# Substitutions in a minibinder against a DjlA N-terminal domain-containing protein

The target was a co-chaperone DjlA N-terminal domain-containing protein from Alphaproteobacteria. The site comprised its N-terminal helix, several later helical segments and adjoining loops.

Target sequence: MLDRIRRLFAAPANDNADELDLPEAVAALLVYAAHADGTFEATERETVARLLARRFELDAPQAEALIESADLRVGESVELYGFTRAAKDAMTHEERLDLMEMMWEVVLADGVVDDFEANLMRRLAGLIYVSDRESGEARQRAAENLD

Starting binder, with 94 residues in four helices: SLTEEERIILDFLIKALEFLKKAKEKLKELGEETPKGYWAVFRGLLEMYRELRKKYPDMKNTEVIIDAIISMPGLIGKDNKRIDELIKALREMQ

Backbone model:
């Protein structure tokens, strides 16, 4: 029964992947993680902007424009699968570990991780081929970064 | 035959999809088919999930619900055809 339900909501199995810009995909994942944690408040927005600026060597206006573009993209019916596929296809394994750490840093920014957030992060790790162990190590590094 | 947990999951997913249809129609009526409106609908789904978890804190198979909720934002900007198909399929499993 549960597998039938999973298949109903699964992303398409075929190779109709969108050609998403990598900075847009990473920004969309970080914004999604921030919204799942809360109402995407100034603290989380500042965290997302800093992470994007560092990863893609952006200045502050460029990072803000990227966040705004990513926030709009959800309203255009973009599925989470498209963003994770773009990251998976464009990134090495080490870069995907760094992405996982970035997502953890966003989720940990306000200090509370609930059941939905923990399950979301486990699912995101699986979609970008990061193991549960590797995700746990990334979480620990993210927590250290926020100290 | 359905386990109690499977019945709870199916009932929740049907209710979440019905909420999604009503929330989409409300956004259209208010002229709020905007990113802010879409995030508000998503937060409504999360609130429904969190209420479910308060009622069933020991539930084991929550990942199937998470997968479904993650997919639902992709339905907001489309007609209700896919939502209606999902509701029908879930009801047939009951």
């Amino acid at each position: 029964m549960l597998d039938r339900i999973r298949r109903l909501f699964a992303a398409p199995a075929n190779d109709n992947a969108d050609e998403l810009d990598l900075p847009e995909a990473v920004a969309a994942l970080l914004v999604y993680a921030a919204h799942a944690d809360g109402t995407f408040e100034a603290t989380e927005r500042e965290t997302v902007a800093r992470l994007l600026a560092r990863r893609f060597e952006l200045d502050a206006p460029q990072a803000e424009a990227l966040i705004e573009s990513a926030d709009l993209r959800v309203g255009e019916s973009v599925e989470l699968y498209g963003f994770t596929r773009a990251a998976k296809d464009a990134m090495t394994h080490e870069e995907r570990l760094d992405l996982m750490e970035m997502m953890w840093e966003v989720v940990l920014a306000d200090g509370v991780v609930d059941d939905f957030e923990a399950n979301l992060m486990r699912r995101l790790a699986g979609l970008i081929y990061v193991s549960d162990r590797e995700s746990g190590e990334a979480r620990q590094r993210a927590a250290e970064n926020l100290d | 035959s359905l386990t109690e947990e499977e019945r709870i999951i199916l009932d929740f997913l049907i209710k979440a999809l019905e909420f999604l249809k009503k929330a989409k129609e409300k956004l259209k009526e208010l002229g709020e088919e905007t990113p802010k409106g879409y995030w508000a609908v998503f937060r409504g789904l999360l609130e429904m999930y969190r209420e479910l978890r308060k009622k069933y804190p020991d539930m084991k198979n929550t990942e199937v619900i998470i997968d479904a909720i993650i997919s639902m934002p992709g339905l907001i900007g489309k007609d209700n055809k896919r939502i209606d198909e999902l509701i029908k399929a879930l009801r047939e499993m009951q």

All complexes were modelled, and the binding outcomes were computed from them rather than measured. Each trial modified the best design so far, termed the parent.

## Trial 1: R82W

Binder Arg82, in helix 4, hydrogen-bonded to the backbone of target Leu8. With tryptophan there, computed binding went down sharply. No reliable complex emerged, perhaps because the bulky ring fitted poorly beside the target's N-terminal helix. The starting design remained the parent.

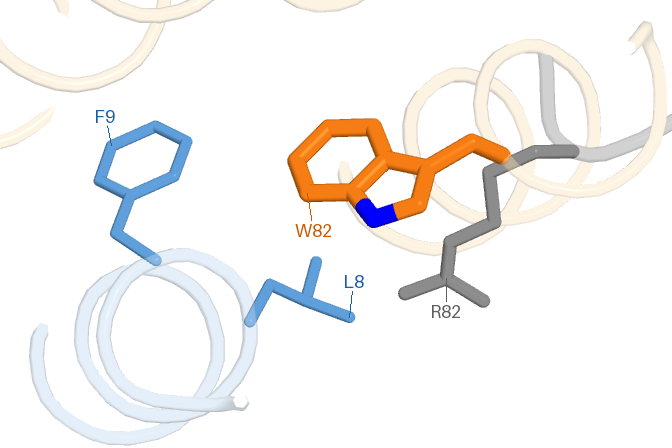
R82W near target Leu8 and Phe9, with the old side chain gray, the new one orange and target residues blue. Each close-up shows one of several predicted models, with close polar atoms joined by dashes; the discussion ignores those that don't recur across predictions.

## Trial 2: L10M, W39Q, R50V and G77N

Binder Leu10 touched target Ile5, while Trp39 lay against Tyr32, His35 and Val74 and hydrogen-bonded to His35 and Asp71. Binder Arg50 bonded to target Asp114 and the Ala36 backbone, and Gly77 to Ser77. The variant ranked far worse and was discarded. Its placement was uncertain, so loss of the Trp39 ring was only one possible cause.

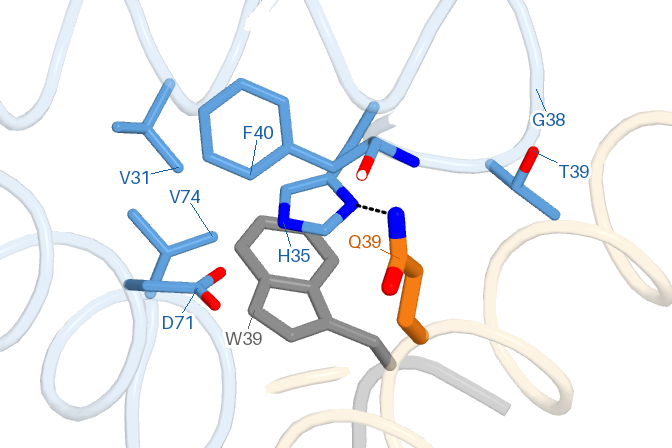
W39Q near target His35, Asp71 and Val74.

## Trial 3: L10I, P35R, A68Y and L86I

Binder Leu10 contacted target Ile5, Pro35 met Leu72, Ala68 met Phe9, and Leu86 met Leu8 and Phe9. The combination was inferior by the score and was dropped. Arg35 traded the Leu72 contact for salt bridges to target Glu68 and Asp71, while the other three kept their partners. Binder Arg50 lost its bond to target Ala36 and Leu90 left Phe9, which may have outweighed the gains.

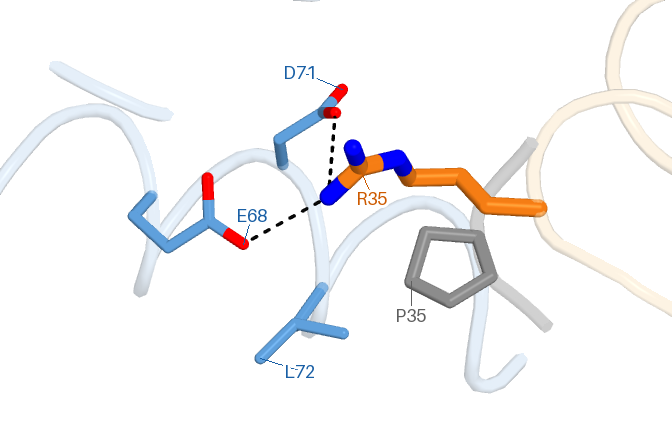
P35R near target Glu68, Asp71 and Leu72.

## Trial 4: W39V, R50K, G74Y and L86Y

Binder Trp39, Arg50 and Leu86, which engaged target His35, Asp114 and Phe9 among others, were replaced along with Gly74, which grazed Ser77 and Glu79. The result was expected to be a much weaker binder and was rejected. No dependable model of the complex was obtained, leaving the individual effects unresolved.

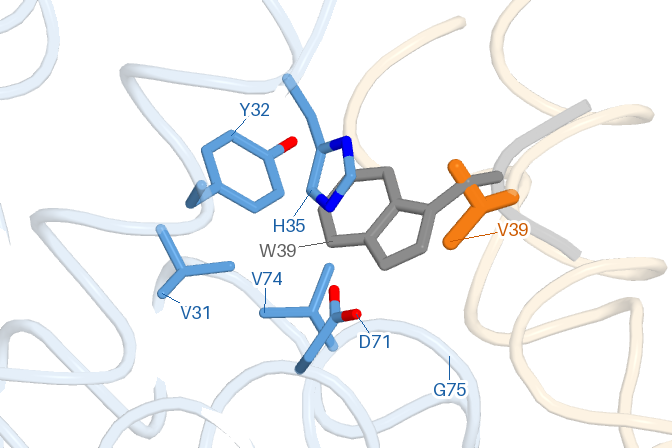
W39V near target Tyr32, His35, Asp71 and Val74.

## Trial 5: M93K

Binder Met93, in helix 4, rested on target Met1, Arg4 and Leu8. Lysine left computed binding essentially unchanged and was not adopted. It still touched Met1 and Leu8, suggesting that its aliphatic stem could stand in for methionine.

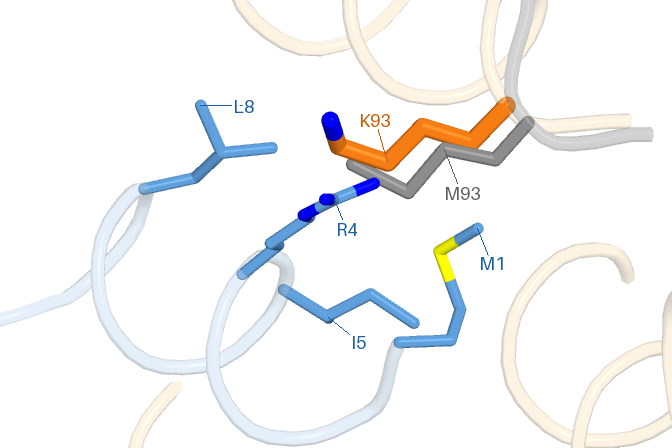
M93K near target Met1, Arg4 and Leu8.

## Trial 6: W39T, N61A, K78V and R82V

Binder Trp39 occupied the patch around target His35, Asn61 touched Leu2, Lys78 brushed Ser77, and Arg82 bonded to Leu8. Computed binding went down steeply, and the parent was kept. Ala61 retained its contact, but Thr39 scarcely reached the target and neither valine engaged it consistently. Threonine was probably too small to replace the indole, although its effect was not isolated.

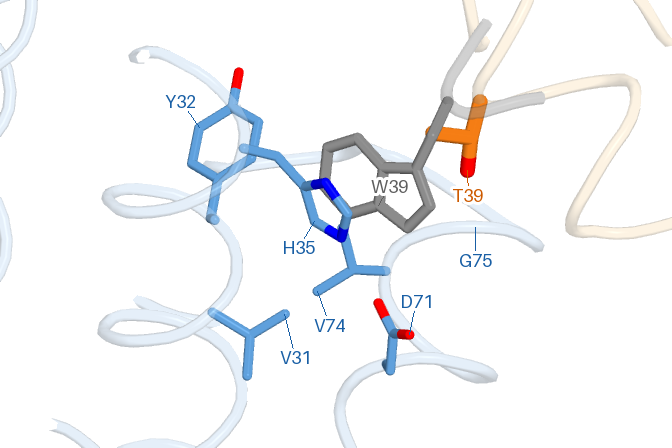
W39T near target Tyr32, His35 and Gly75.

## Trial 7: R82K

Binder Arg82, the hydrogen-bond partner of the target Leu8 backbone, became lysine. The variant ranked about level with the parent, which was retained. Lys82 made no persistent target contact, so the bond appeared dispensable. The tryptophan penalty therefore more likely reflected bulk or lost charge.

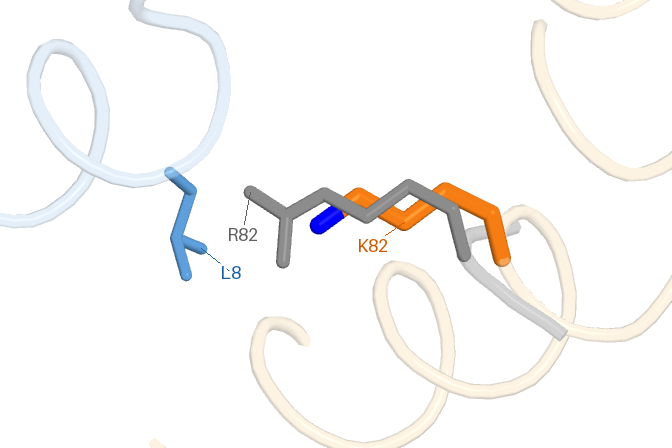
R82K near target Leu8.

## Trial 8: Y38D

Binder Tyr38, in helix 2, lay against target Gly75. Aspartate was equivalent by the score and was not carried forward. It preserved that contact, implying that the aromatic ring added little.

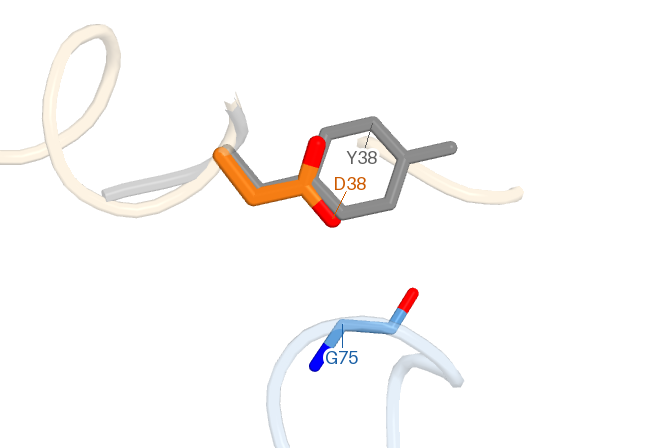
Y38D near target Gly75.

## Trial 9: Y49W

Binder Tyr49, in helix 2, hydrogen-bonded to target Asp115 and leaned on Phe116. Computed binding held steady, and the parent stood. Trp49 kept the Phe116 contact without the hydrogen bond, so aromatic packing may have mattered more than the hydroxyl.

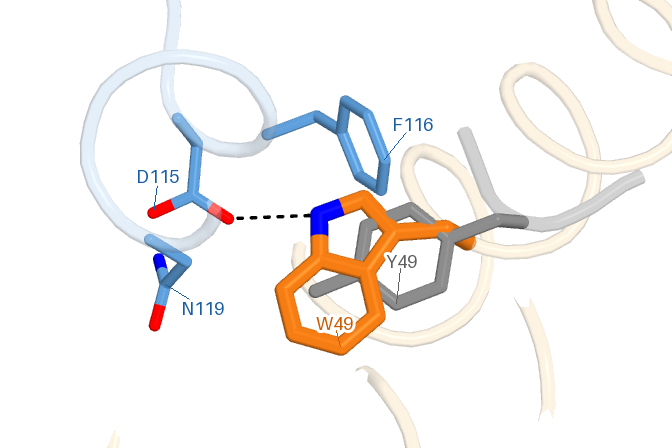
Y49W near target Asp115 and Phe116.

## Trial 10: R53F, I69V, M72F and R82S

Binder Arg53 formed a salt bridge with target Asp115, Ile69 touched Phe116, Met72 grazed Phe9, and Arg82 bonded to Leu8. This set ranked far worse and was discarded. The binder could not be placed reliably. Loss of two positive charges or crowding near target Phe9 may have contributed.

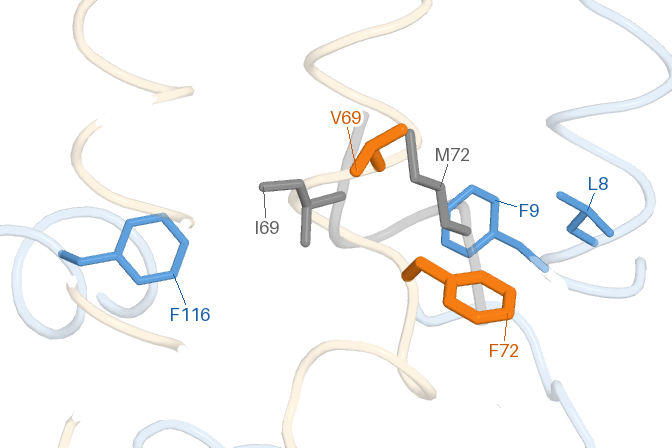
M72F and I69V near target Leu8, Phe9 and Phe116.

## Trial 11: Y38N

Binder Tyr38, which contacted target Gly75, became asparagine. The variant was expected to bind about as well as the parent and did not replace it. Asn38 hydrogen-bonded to the backbone of target Gly75 and Glu76, a gain possibly offset by the cost of stripping water from these polar groups.

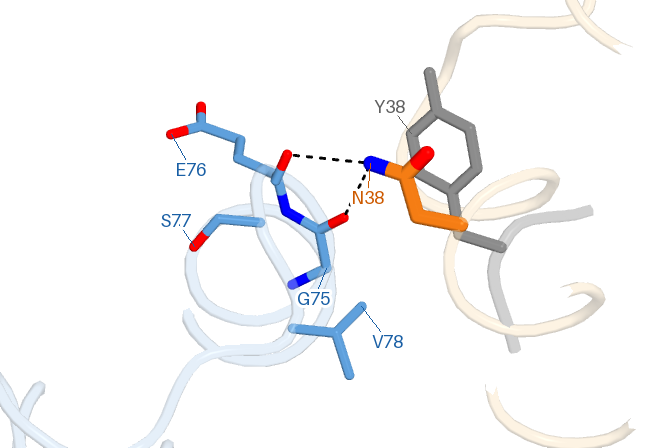
Y38N near target Gly75, Glu76 and Val78.

## Trial 12: L13M, L46K, D67E and L86F

Binder Leu13 skimmed target Ile5 and Phe9, Leu46 contacted Ala36 and Phe116, Asp67 paired with Arg123, and Leu86 touched Leu8 and Phe9. By the score the variant was greatly inferior, and it was rejected. Lys46 bonded to target Glu117 and the backbone of Ala36 and Asp37, but the binder shifted, and its N-terminal region lost contact with target Met1 and Ile5. The new polar bonds apparently did not repay the lost packing.

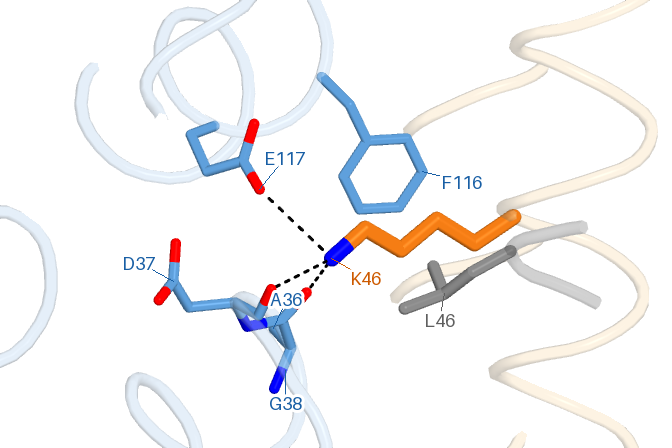
L46K near target Ala36, Asp37, Phe116 and Glu117.

## Trial 13: Y38F, L46Y, E63D and D67A

Binder Tyr38 touched target Gly75, Leu46 touched Ala36 and Phe116, and Glu63 and Asp67 formed salt bridges with Arg122 and Arg123, respectively. Computed binding went down substantially, so the parent was kept. Phe38 stayed on target Gly75 and Asp63 switched to Arg6, while Tyr46 lost Ala36 and Ala67 lost the salt bridge. A poor fit at position 46 was a plausible but unisolated cause.

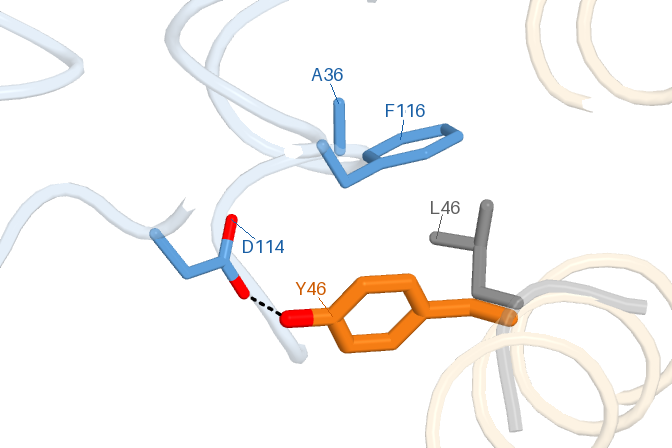
L46Y near target Ala36, Asp114 and Phe116.

## Trial 14: I66T

Binder Ile66, in helix 3, sat against target Phe116 and Asn119. The threonine variant ranked better and became the parent. Thr66 kept both contacts and added a hydrogen bond to Asn119, its methyl and hydroxyl probably suiting this partly polar surface. Elsewhere, binder Trp39 gained contacts with target Gly75 and Val78, while Asp67 lost its salt bridge.

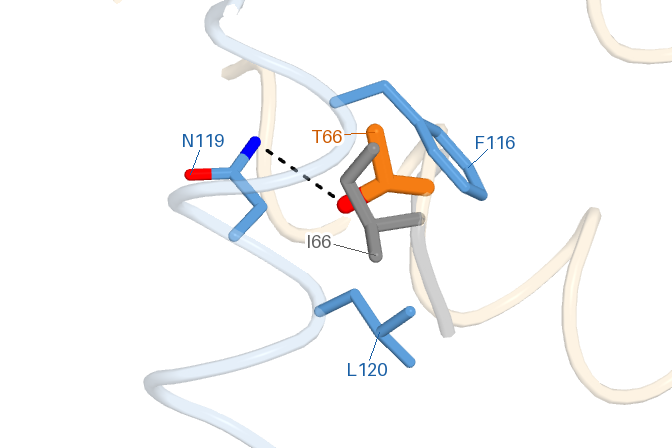
I66T near target Phe116, Asn119 and Leu120.

## Trial 15: Y38N, E63D, S71A and P73G

In the new parent, binder Tyr38 touched target Glu76, Glu63 paired with Arg122, Ser71 grazed Phe9, and Pro73 met Val78. Computed binding went up, and all four substitutions were carried forward. Asn38 bonded to the backbone of target Gly75 and Glu76, Asp63 paired with Arg6, Ala71 settled against Phe9, and Gly73 only brushed the loop. Better nonpolar coverage of Phe9 may have helped, but no single substitution could be credited, and Y38N alone had been neutral in the earlier parent.

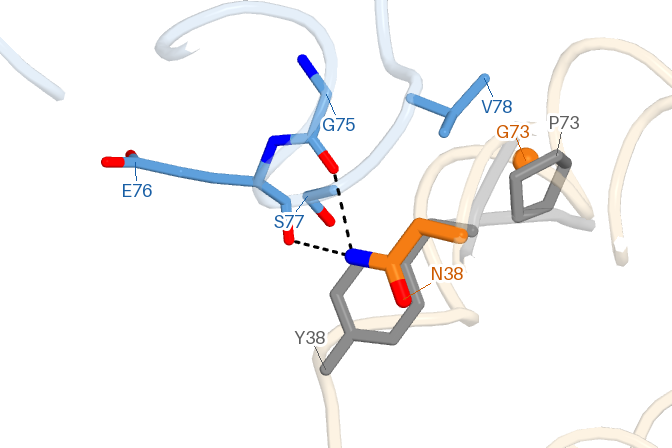
Y38N and P73G near target Gly75, Glu76, Ser77 and Val78.

## Trial 16: G73N

Binder Gly73, in helix 3, lightly touched target Ser77 and Val78. Asparagine ranked about the same and was not adopted. It hydrogen-bonded to target Tyr32 and contacted Val78. These gains may have been cancelled as binder Gly74 lost its backbone bond to target Ser77 and Ile70 left Phe116.

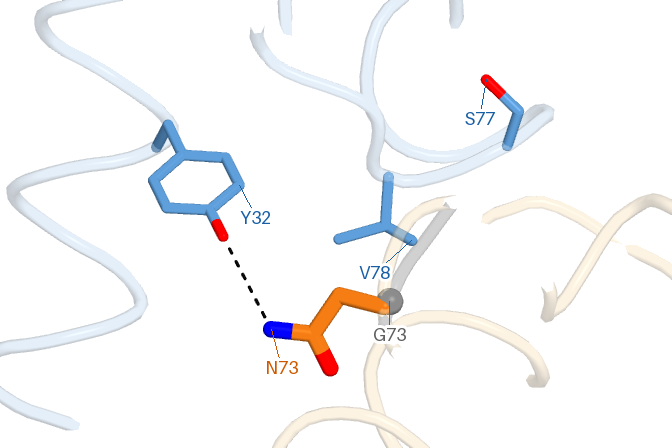
G73N near target Tyr32, Ser77 and Val78.

## Final design: Y38N, E63D, I66T, S71A and P73G

The best design, from trial 15, ranked far better than the start, and its interface was predicted with confidence.

Final sequence: SLTEEERIILDFLIKALEFLKKAKEKLKELGEETPKGNWAVFRGLLEMYRELRKKYPDMKNTDVITDAIIAMGGLIGKDNKRIDELIKALREMQ

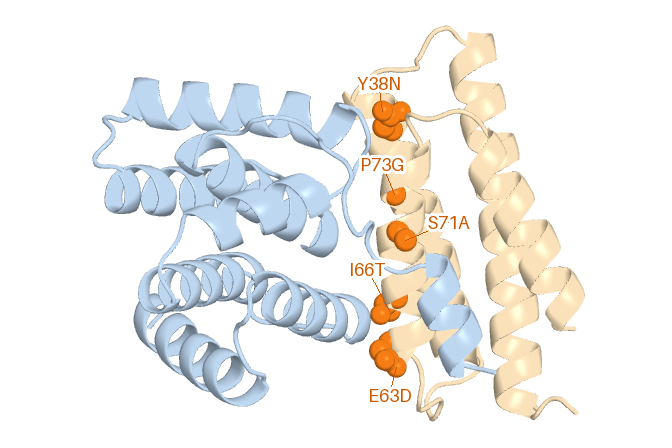
The final complex, with the target pale blue, the binder pale orange and side chains differing from the start as orange spheres.

The predictions favored nonpolar coverage of three target patches. Binder Leu10, Val64, Ala68, Ala71, Leu86 and Leu90 lined the target's N-terminal helix, Trp39 covered target Tyr32, His35 and Val74, and binder Leu46, Tyr49, Ile69 and Ile70 surrounded target Phe116. Around these, binder Arg50, Arg53 and Asp63 complemented target Asp114, Asp115 and Arg6. A small hydrogen-bonding side chain at binder position 66, facing target Asn119, gave the only gain traced to one substitution.

On the binder, the predictions tolerated small polar residues at 38, tryptophan at 49, asparagine at 73 and lysine at 82 or 93, and extra hydrogen bonds did not by themselves ensure a better rank. They disfavored tryptophan at 82 and, on the evidence of combined substitutions only, smaller residues at 39 and lysine or tyrosine at 46.